Side chain choices in a minibinder for ADP-ribose pyrophosphatase

An arginine projects from a helix of the target, ADP-ribose pyrophosphatase from Flavobacteriia, toward a cluster of polar and acidic side chains on a 63-residue minibinder. Every structure and outcome here is computed, and none rests on a measurement.

Target sequence: MKHKIQKEEKVFDDFLKIYKAEVTHDTFNTDKEITATRLALDRGNAIAVLLYEIDTDSFLFIRQYRYPSARHGQPWIVEIPAGAIDPNESTKEAAIREVKEEIGYQIDRLEFIVEYFPSPGMLSEQISIFYGEVTSNQKTAKGGGSVSEKEDIELVKISRREIRQKLQAGFFNNSVSIISLQWYLLNKVSLKS

Starting binder: HQTLPELQAEFDEYVGKFPENLSNYKEDLASGFISQDDFQNFLDAYMLIYDDYQRRLDALRRQ

Predicted starting complex, target first:
Amino acid sequence: MKHKIQKEEKVFDDFLKIYKAEVTHDTFNTDKEITATRLALDRGNAIAVLLYEIDTDSFLFIRQYRYPSARHGQPWIVEIPAGAIDPNESTKEAAIREVKEEIGYQIDRLEFIVEYFPSPGMLSEQISIFYGEVTSNQKTAKGGGSVSEKEDIELVKISRREIRQKLQAGFFNNSVSIISLQWYLLNKVSLKS
Amino acid sequence: HQTLPELQAEFDEYVGKFPENLSNYKEDLASGFISQDDFQNFLDAYMLIYDDYQRRLDALRRQ
């Protein structure tokens, strides 16, 4: 299957970037090509980290204001720590930095879960999700996010025993939390049962 | 900068959650949701932090 991207231009250039291109690509089961104008929203790539705190038997989440979800009456979202990858930064380096900034934890060992496109029909972002284990004494700073970026982030601890029920009830409503917690239940718990 | 009453309250809250966490781990171990190694890892991690609190409390009490 072949494709070609033509006439690509940046039609909006702020924190978020929007690209517009003419694409031509093969079709399934025919000799005809499709030519169409498509948009891509670009914000670079990101990481997210599911953290299990062993000594408290809890997972570590953040809560923060999210304008897009506020449009649906859900302004404060509970999610796993996450953030953009900075220039010249590895995914692991970004994960360590974001966890320290958001919740004040020092982390050192990370297991890769997945890299995926959250919304490939319009968003070019890939997110890399990691798993880590900590103890409560690894919280060495206040956290709360970056004041210079006008972030206000609350650490939320949720008991491991509540995760299955909260998943089933739709409490977690964002992809990085859902994917990582389902991965945990499939890989870290079900191996024993 | 943390005062003795503040540290004591933090420790009391930490210890107060242990019976529930222990009960949950025992149930999960019996049902096969977690391994014996997972259970021991929890116990070891809890005791490490417990001992750290005791050392910190002792230090403030000697001031």

That arginine is Arg161. From the binder's first helix, Asn24 hydrogen bonds to it, Glu27 forms a salt bridge with it, and Asp28 pairs with both it and its neighbour Arg160. Along the same helix, Tyr14, Asn21 and Tyr25 hydrogen bond to the target's Asp55, Thr56 backbone and Tyr52, respectively. The binder's second helix lays Asn41, Ala45 and Ile49 across target Ile54, Asp55 and Asn137. This design is our first lead, and each step tests a mutation against the current lead.

Problem. With isoleucine in place of the binder's Phe33, which is predicted to bind more strongly, the variant or the starting design?

Solution. The variant appears stronger and becomes the current lead. In this binder loop, phenylalanine rests against target Val189, whereas the variant makes a backbone-to-backbone hydrogen bond with target Ser190. The side chain takes no part in that bond, so its smaller size may simply let the main chains approach.

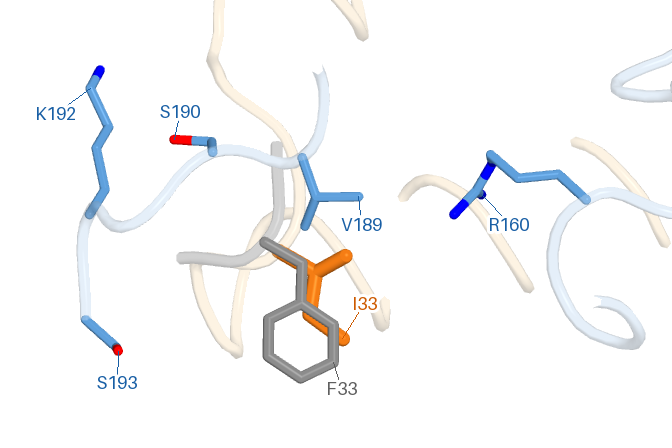
Isoleucine (orange) in place of Phe33 (gray), with target residues in blue, including Val189 and Ser190. These views use one predicted model apiece and draw its polar contacts as dashes; a bond that most other predictions lack is treated as absent in the text.

Problem. What does alanine in place of Asp28 do to the binder's predicted affinity?

Solution. It lowers it sharply, and Asp28 stays. The aspartate forms salt bridges with target Arg160 and Arg161, while the alanine variant cannot be placed reliably on the target. A methyl group offers no charge to those arginines, which probably accounts for the loss.

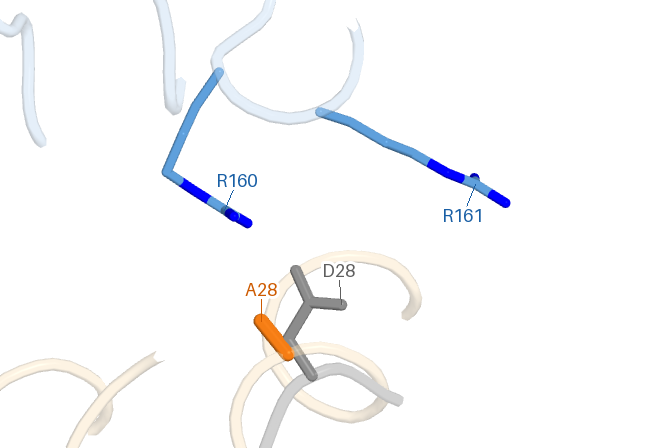
Alanine in place of Asp28, beside target Arg160 and Arg161.

Problem. Does phenylalanine in place of the binder's Glu27 leave binding unchanged?

Solution. No, predicted binding falls steeply, and the lead stands. Glutamate pairs with target Arg161 from the first helix, and with phenylalanine no trustworthy arrangement of the complex emerges. Aromatic rings can stack against arginine, but here a ring seems a poor substitute for a negative charge.

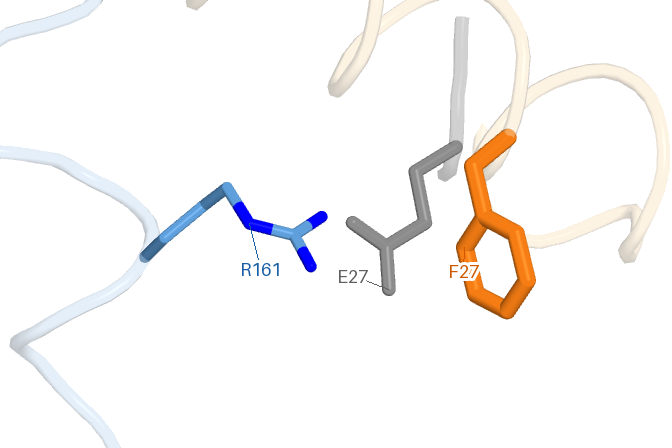
Phenylalanine in place of Glu27, beside target Arg161.

Problem. Is binding preserved, improved or reduced with tyrosine in place of that same Glu27?

Solution. Modelled binding is reduced, so we keep glutamate. The salt bridge gives way to a glancing contact with target Arg161. Tyrosine costs less than phenylalanine, but both remove the charge, which suggests that the ion pair is what matters.

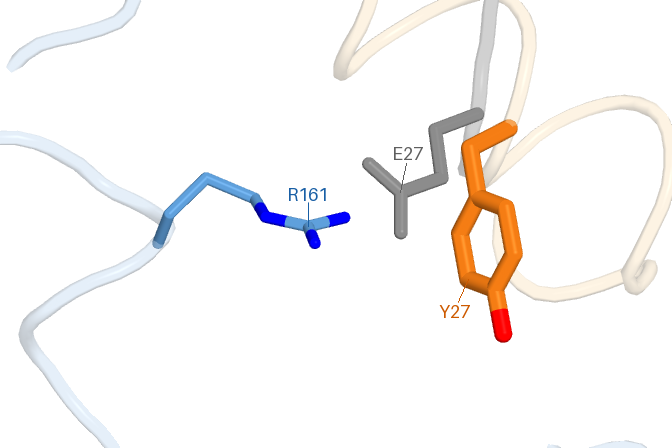
Tyrosine in place of Glu27, beside target Arg161.

Problem. Would valine in place of Ile49, on the binder's second helix, be worth keeping?

Solution. Yes, predicted binding improves greatly, and valine joins Ile33 in the current lead. Both side chains sit against target Asp55 and Asn137, and elsewhere binder Phe42 gains contact with target Ile54. Being one carbon smaller, valine may let the helix settle more comfortably, though the contacts do not explain so large a gain.

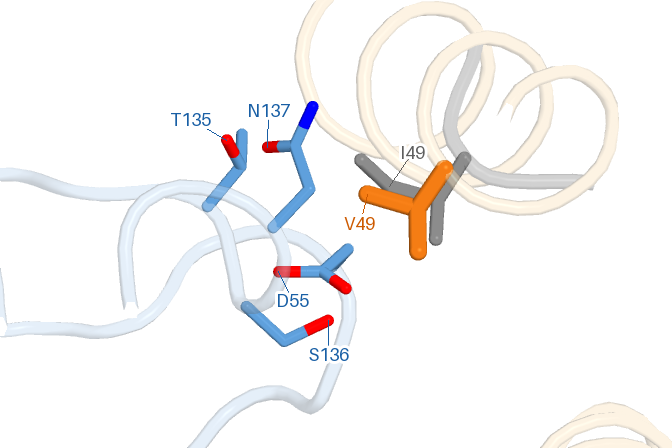
Valine in place of Ile49, with target Asp55, Thr135, Ser136 and Asn137.

Problem. Does tyrosine in place of the binder's Leu48 weaken binding?

Solution. No, computed binding looks unaffected, and the lead keeps leucine. Either residue only grazes target Thr135 and Asn137. This second-helix position apparently lies at the rim of the interface, where a larger ring makes little difference.

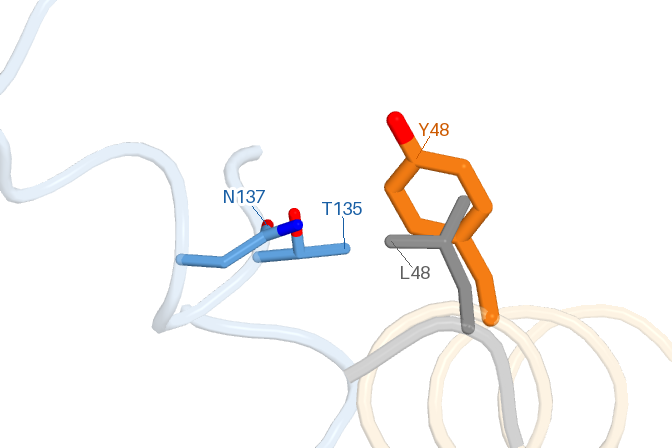
Tyrosine in place of Leu48, with target Thr135 and Asn137.

Problem. Rank tyrosine in place of the binder's Val49 against the current lead: which binds more strongly?

Solution. The lead is predicted to be far stronger, and it stays. Valine fits against target Asp55 and Asn137, but the tyrosine variant has no dependable binding geometry. Since even isoleucine fares worse than valine, the likely trouble is too little room for a ring.

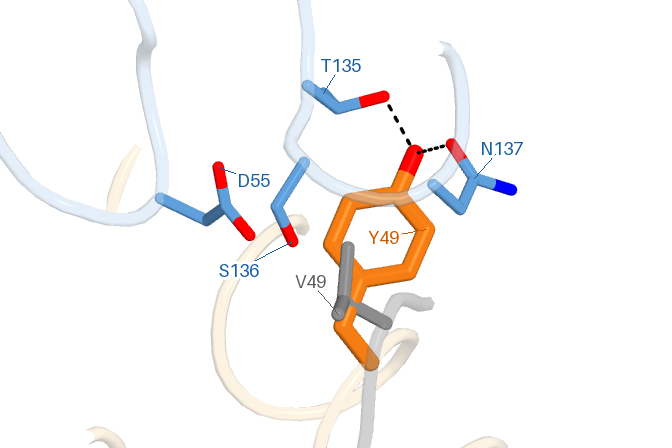
Tyrosine in place of Val49, with target Asp55, Thr135, Ser136 and Asn137.

Problem. What does glutamate in place of Val49 do to the binder's affinity?

Solution. Expected affinity drops a long way, so valine remains. The variant yields no credible complex to inspect. We can still reason from valine's contacts with target Asp55 and Asn137: a longer, negatively charged side chain would probably be crowded there and repelled by the aspartate.

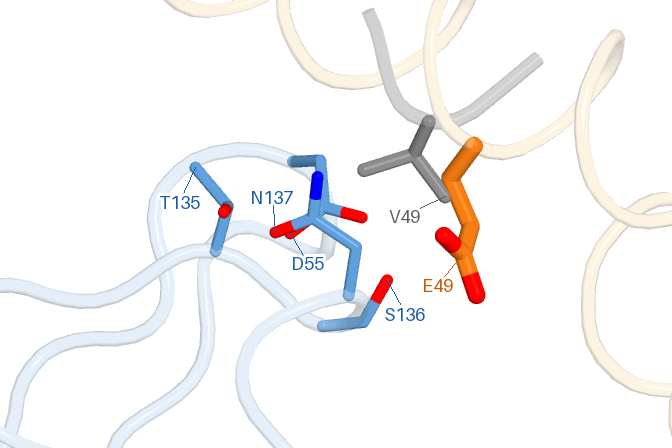
Glutamate in place of Val49, with target Asp55, Thr135, Ser136 and Asn137.

Problem. Does alanine in place of Ser31, on the binder's first helix, leave binding unchanged?

Solution. Yes, the prediction is about the same, and the mutation is not carried forward. Serine and alanine both merely brush target Lys192, so the serine hydroxyl seems to contribute little.

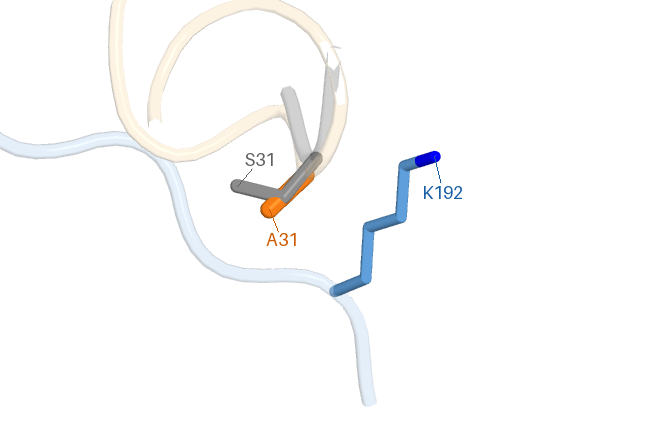
Alanine in place of Ser31, near target Lys192.

Problem. Is binding preserved, improved or reduced with arginine in place of Ser35, in the binder's loop?

Solution. Predicted binding is preserved, and the lead keeps serine. Each residue has only marginal contact with target Ser190. Arginine brings length and positive charge but apparently finds no partner for them.

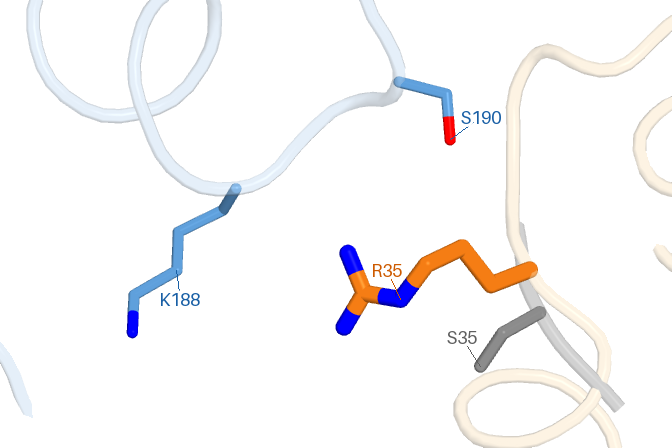
Arginine in place of Ser35, near target Lys188 and Ser190.

Problem. If we put phenylalanine in place of the binder's Asn41, is it worth keeping?

Solution. No, modelled binding declines. Asparagine, on the second helix, lies against target Ile54, whereas phenylalanine hardly meets it, and binder Phe42 loses its contact with Ile54 too. A hydrophobic ring sounds like a good match for isoleucine, but its shape may not suit the available space.

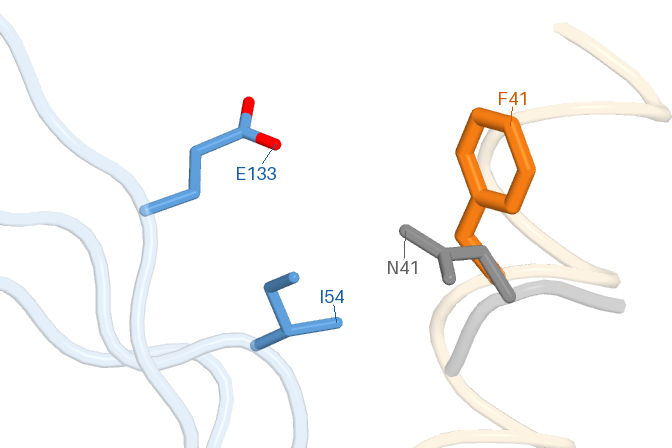
Phenylalanine in place of Asn41, with target Ile54 and Glu133.

Problem. Does glutamate in place of Asp52, on the binder's second helix, weaken binding?

Solution. No, predicted binding holds steady, and the lead is unchanged. Aspartate scarcely reaches target Asn137, while the longer glutamate rests against it and forms a hydrogen bond. Meanwhile, binder Phe42 loses touch with target Ile54. These changes may offset each other, or both may matter little.

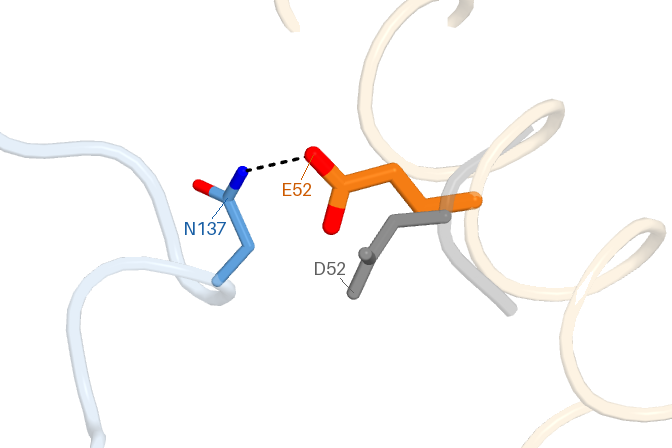
Glutamate in place of Asp52, beside target Asn137.

Problem. Which binds more strongly, the current lead or a variant with glutamine in place of its Asn21?

Solution. Neither, as the predictions look equivalent, and the lead stands. Both amides hydrogen bond from the first helix to the backbone of target Thr56. The contact between binder Phe42 and target Ile54 disappears again, at no evident cost.

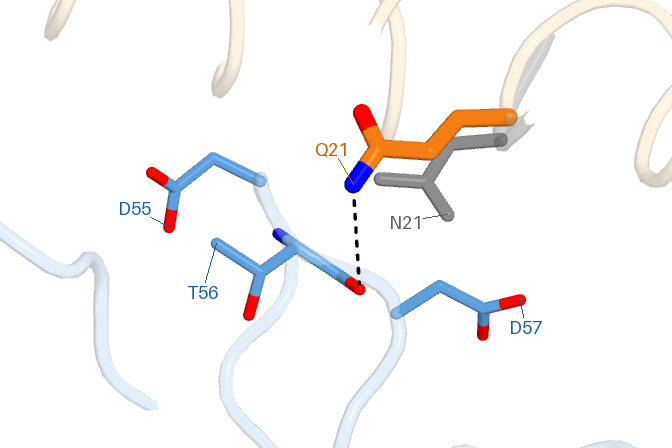
Glutamine in place of Asn21, with target Asp55, Thr56 and Asp57.

Problem. What does leucine in place of Asn21 do to the binder's affinity?

Solution. It raises predicted affinity, and this variant becomes the current lead. Leucine gives up the hydrogen bond to the backbone of target Thr56 and nestles against that residue instead. Binder Tyr25 gains a hydrogen bond to target Asp57, while binder Phe42 leaves target Ile54. An amide must shed water to bond across an interface, so nonpolar contact may be the better bargain here, perhaps helped by the new tyrosine bond.

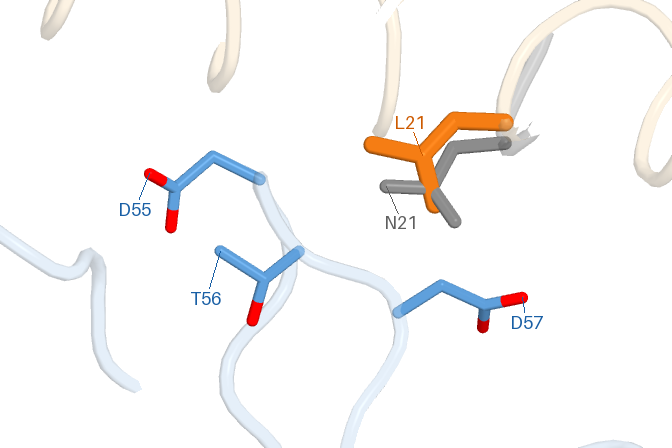
Leucine in place of Asn21, with target Asp55, Thr56 and Asp57.

Problem. With Leu21 now in the binder, does glutamate in place of Val49 leave binding unchanged?

Solution. No, computed binding goes down heavily, and valine is retained. Valine contacts target Asp55, Thr135 and Asn137. Glutamate still meets Asn137 but brings its negative charge close to Asp55, and binder Asn41 loses contact with target Ile54. This supports the repulsion we inferred earlier.

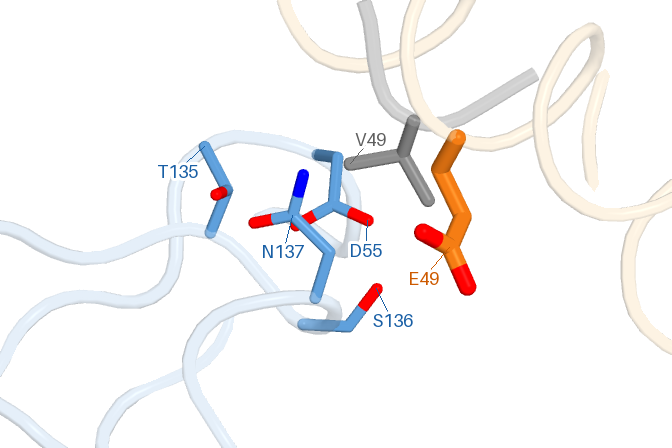
Glutamate in place of Val49 in the Leu21 binder, with target Asp55, Thr135, Ser136 and Asn137.

The best design overall carries leucine in place of Asn21, isoleucine in place of Phe33 and valine in place of Ile49. It is predicted to bind far better than the start, and its interface is modelled with confidence.

Final binder: HQTLPELQAEFDEYVGKFPELLSNYKEDLASGIISQDDFQNFLDAYMLVYDDYQRRLDALRRQ

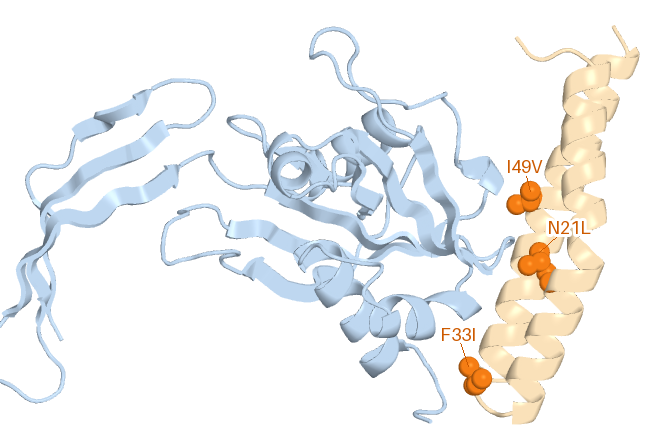
The whole final complex, with the target pale blue, the binder pale orange and the side chains that differ from the start as orange spheres.

What, then, does this target want from a binder? The predictions favor acidic side chains facing its Arg160 and Arg161, supplied by binder Glu27 and Asp28, with Asn24 hydrogen bonding alongside. Against the target's stretch from Tyr52 to Asp57, they favor nonpolar leucine at binder position 21 and asparagine over phenylalanine at 41. Binder Tyr14, Tyr25, Phe42 and Ala45 also cover this stretch, though no step tests them.

At binder position 49, the predictions strongly favor small, uncharged valine against target Asp55, Thr135 and Asn137. They prefer isoleucine to phenylalanine at binder position 33, although its backbone hydrogen bond is not among the final contacts, so the reason remains uncertain. The mutations tried at peripheral positions 31, 35, 48 and 52 change little. The binder choices that the predictions warn against are removing the negative charge at 27 or 28, placing a bulky ring at 41 or 49, and setting an acid at 49 beside the target's Asp55.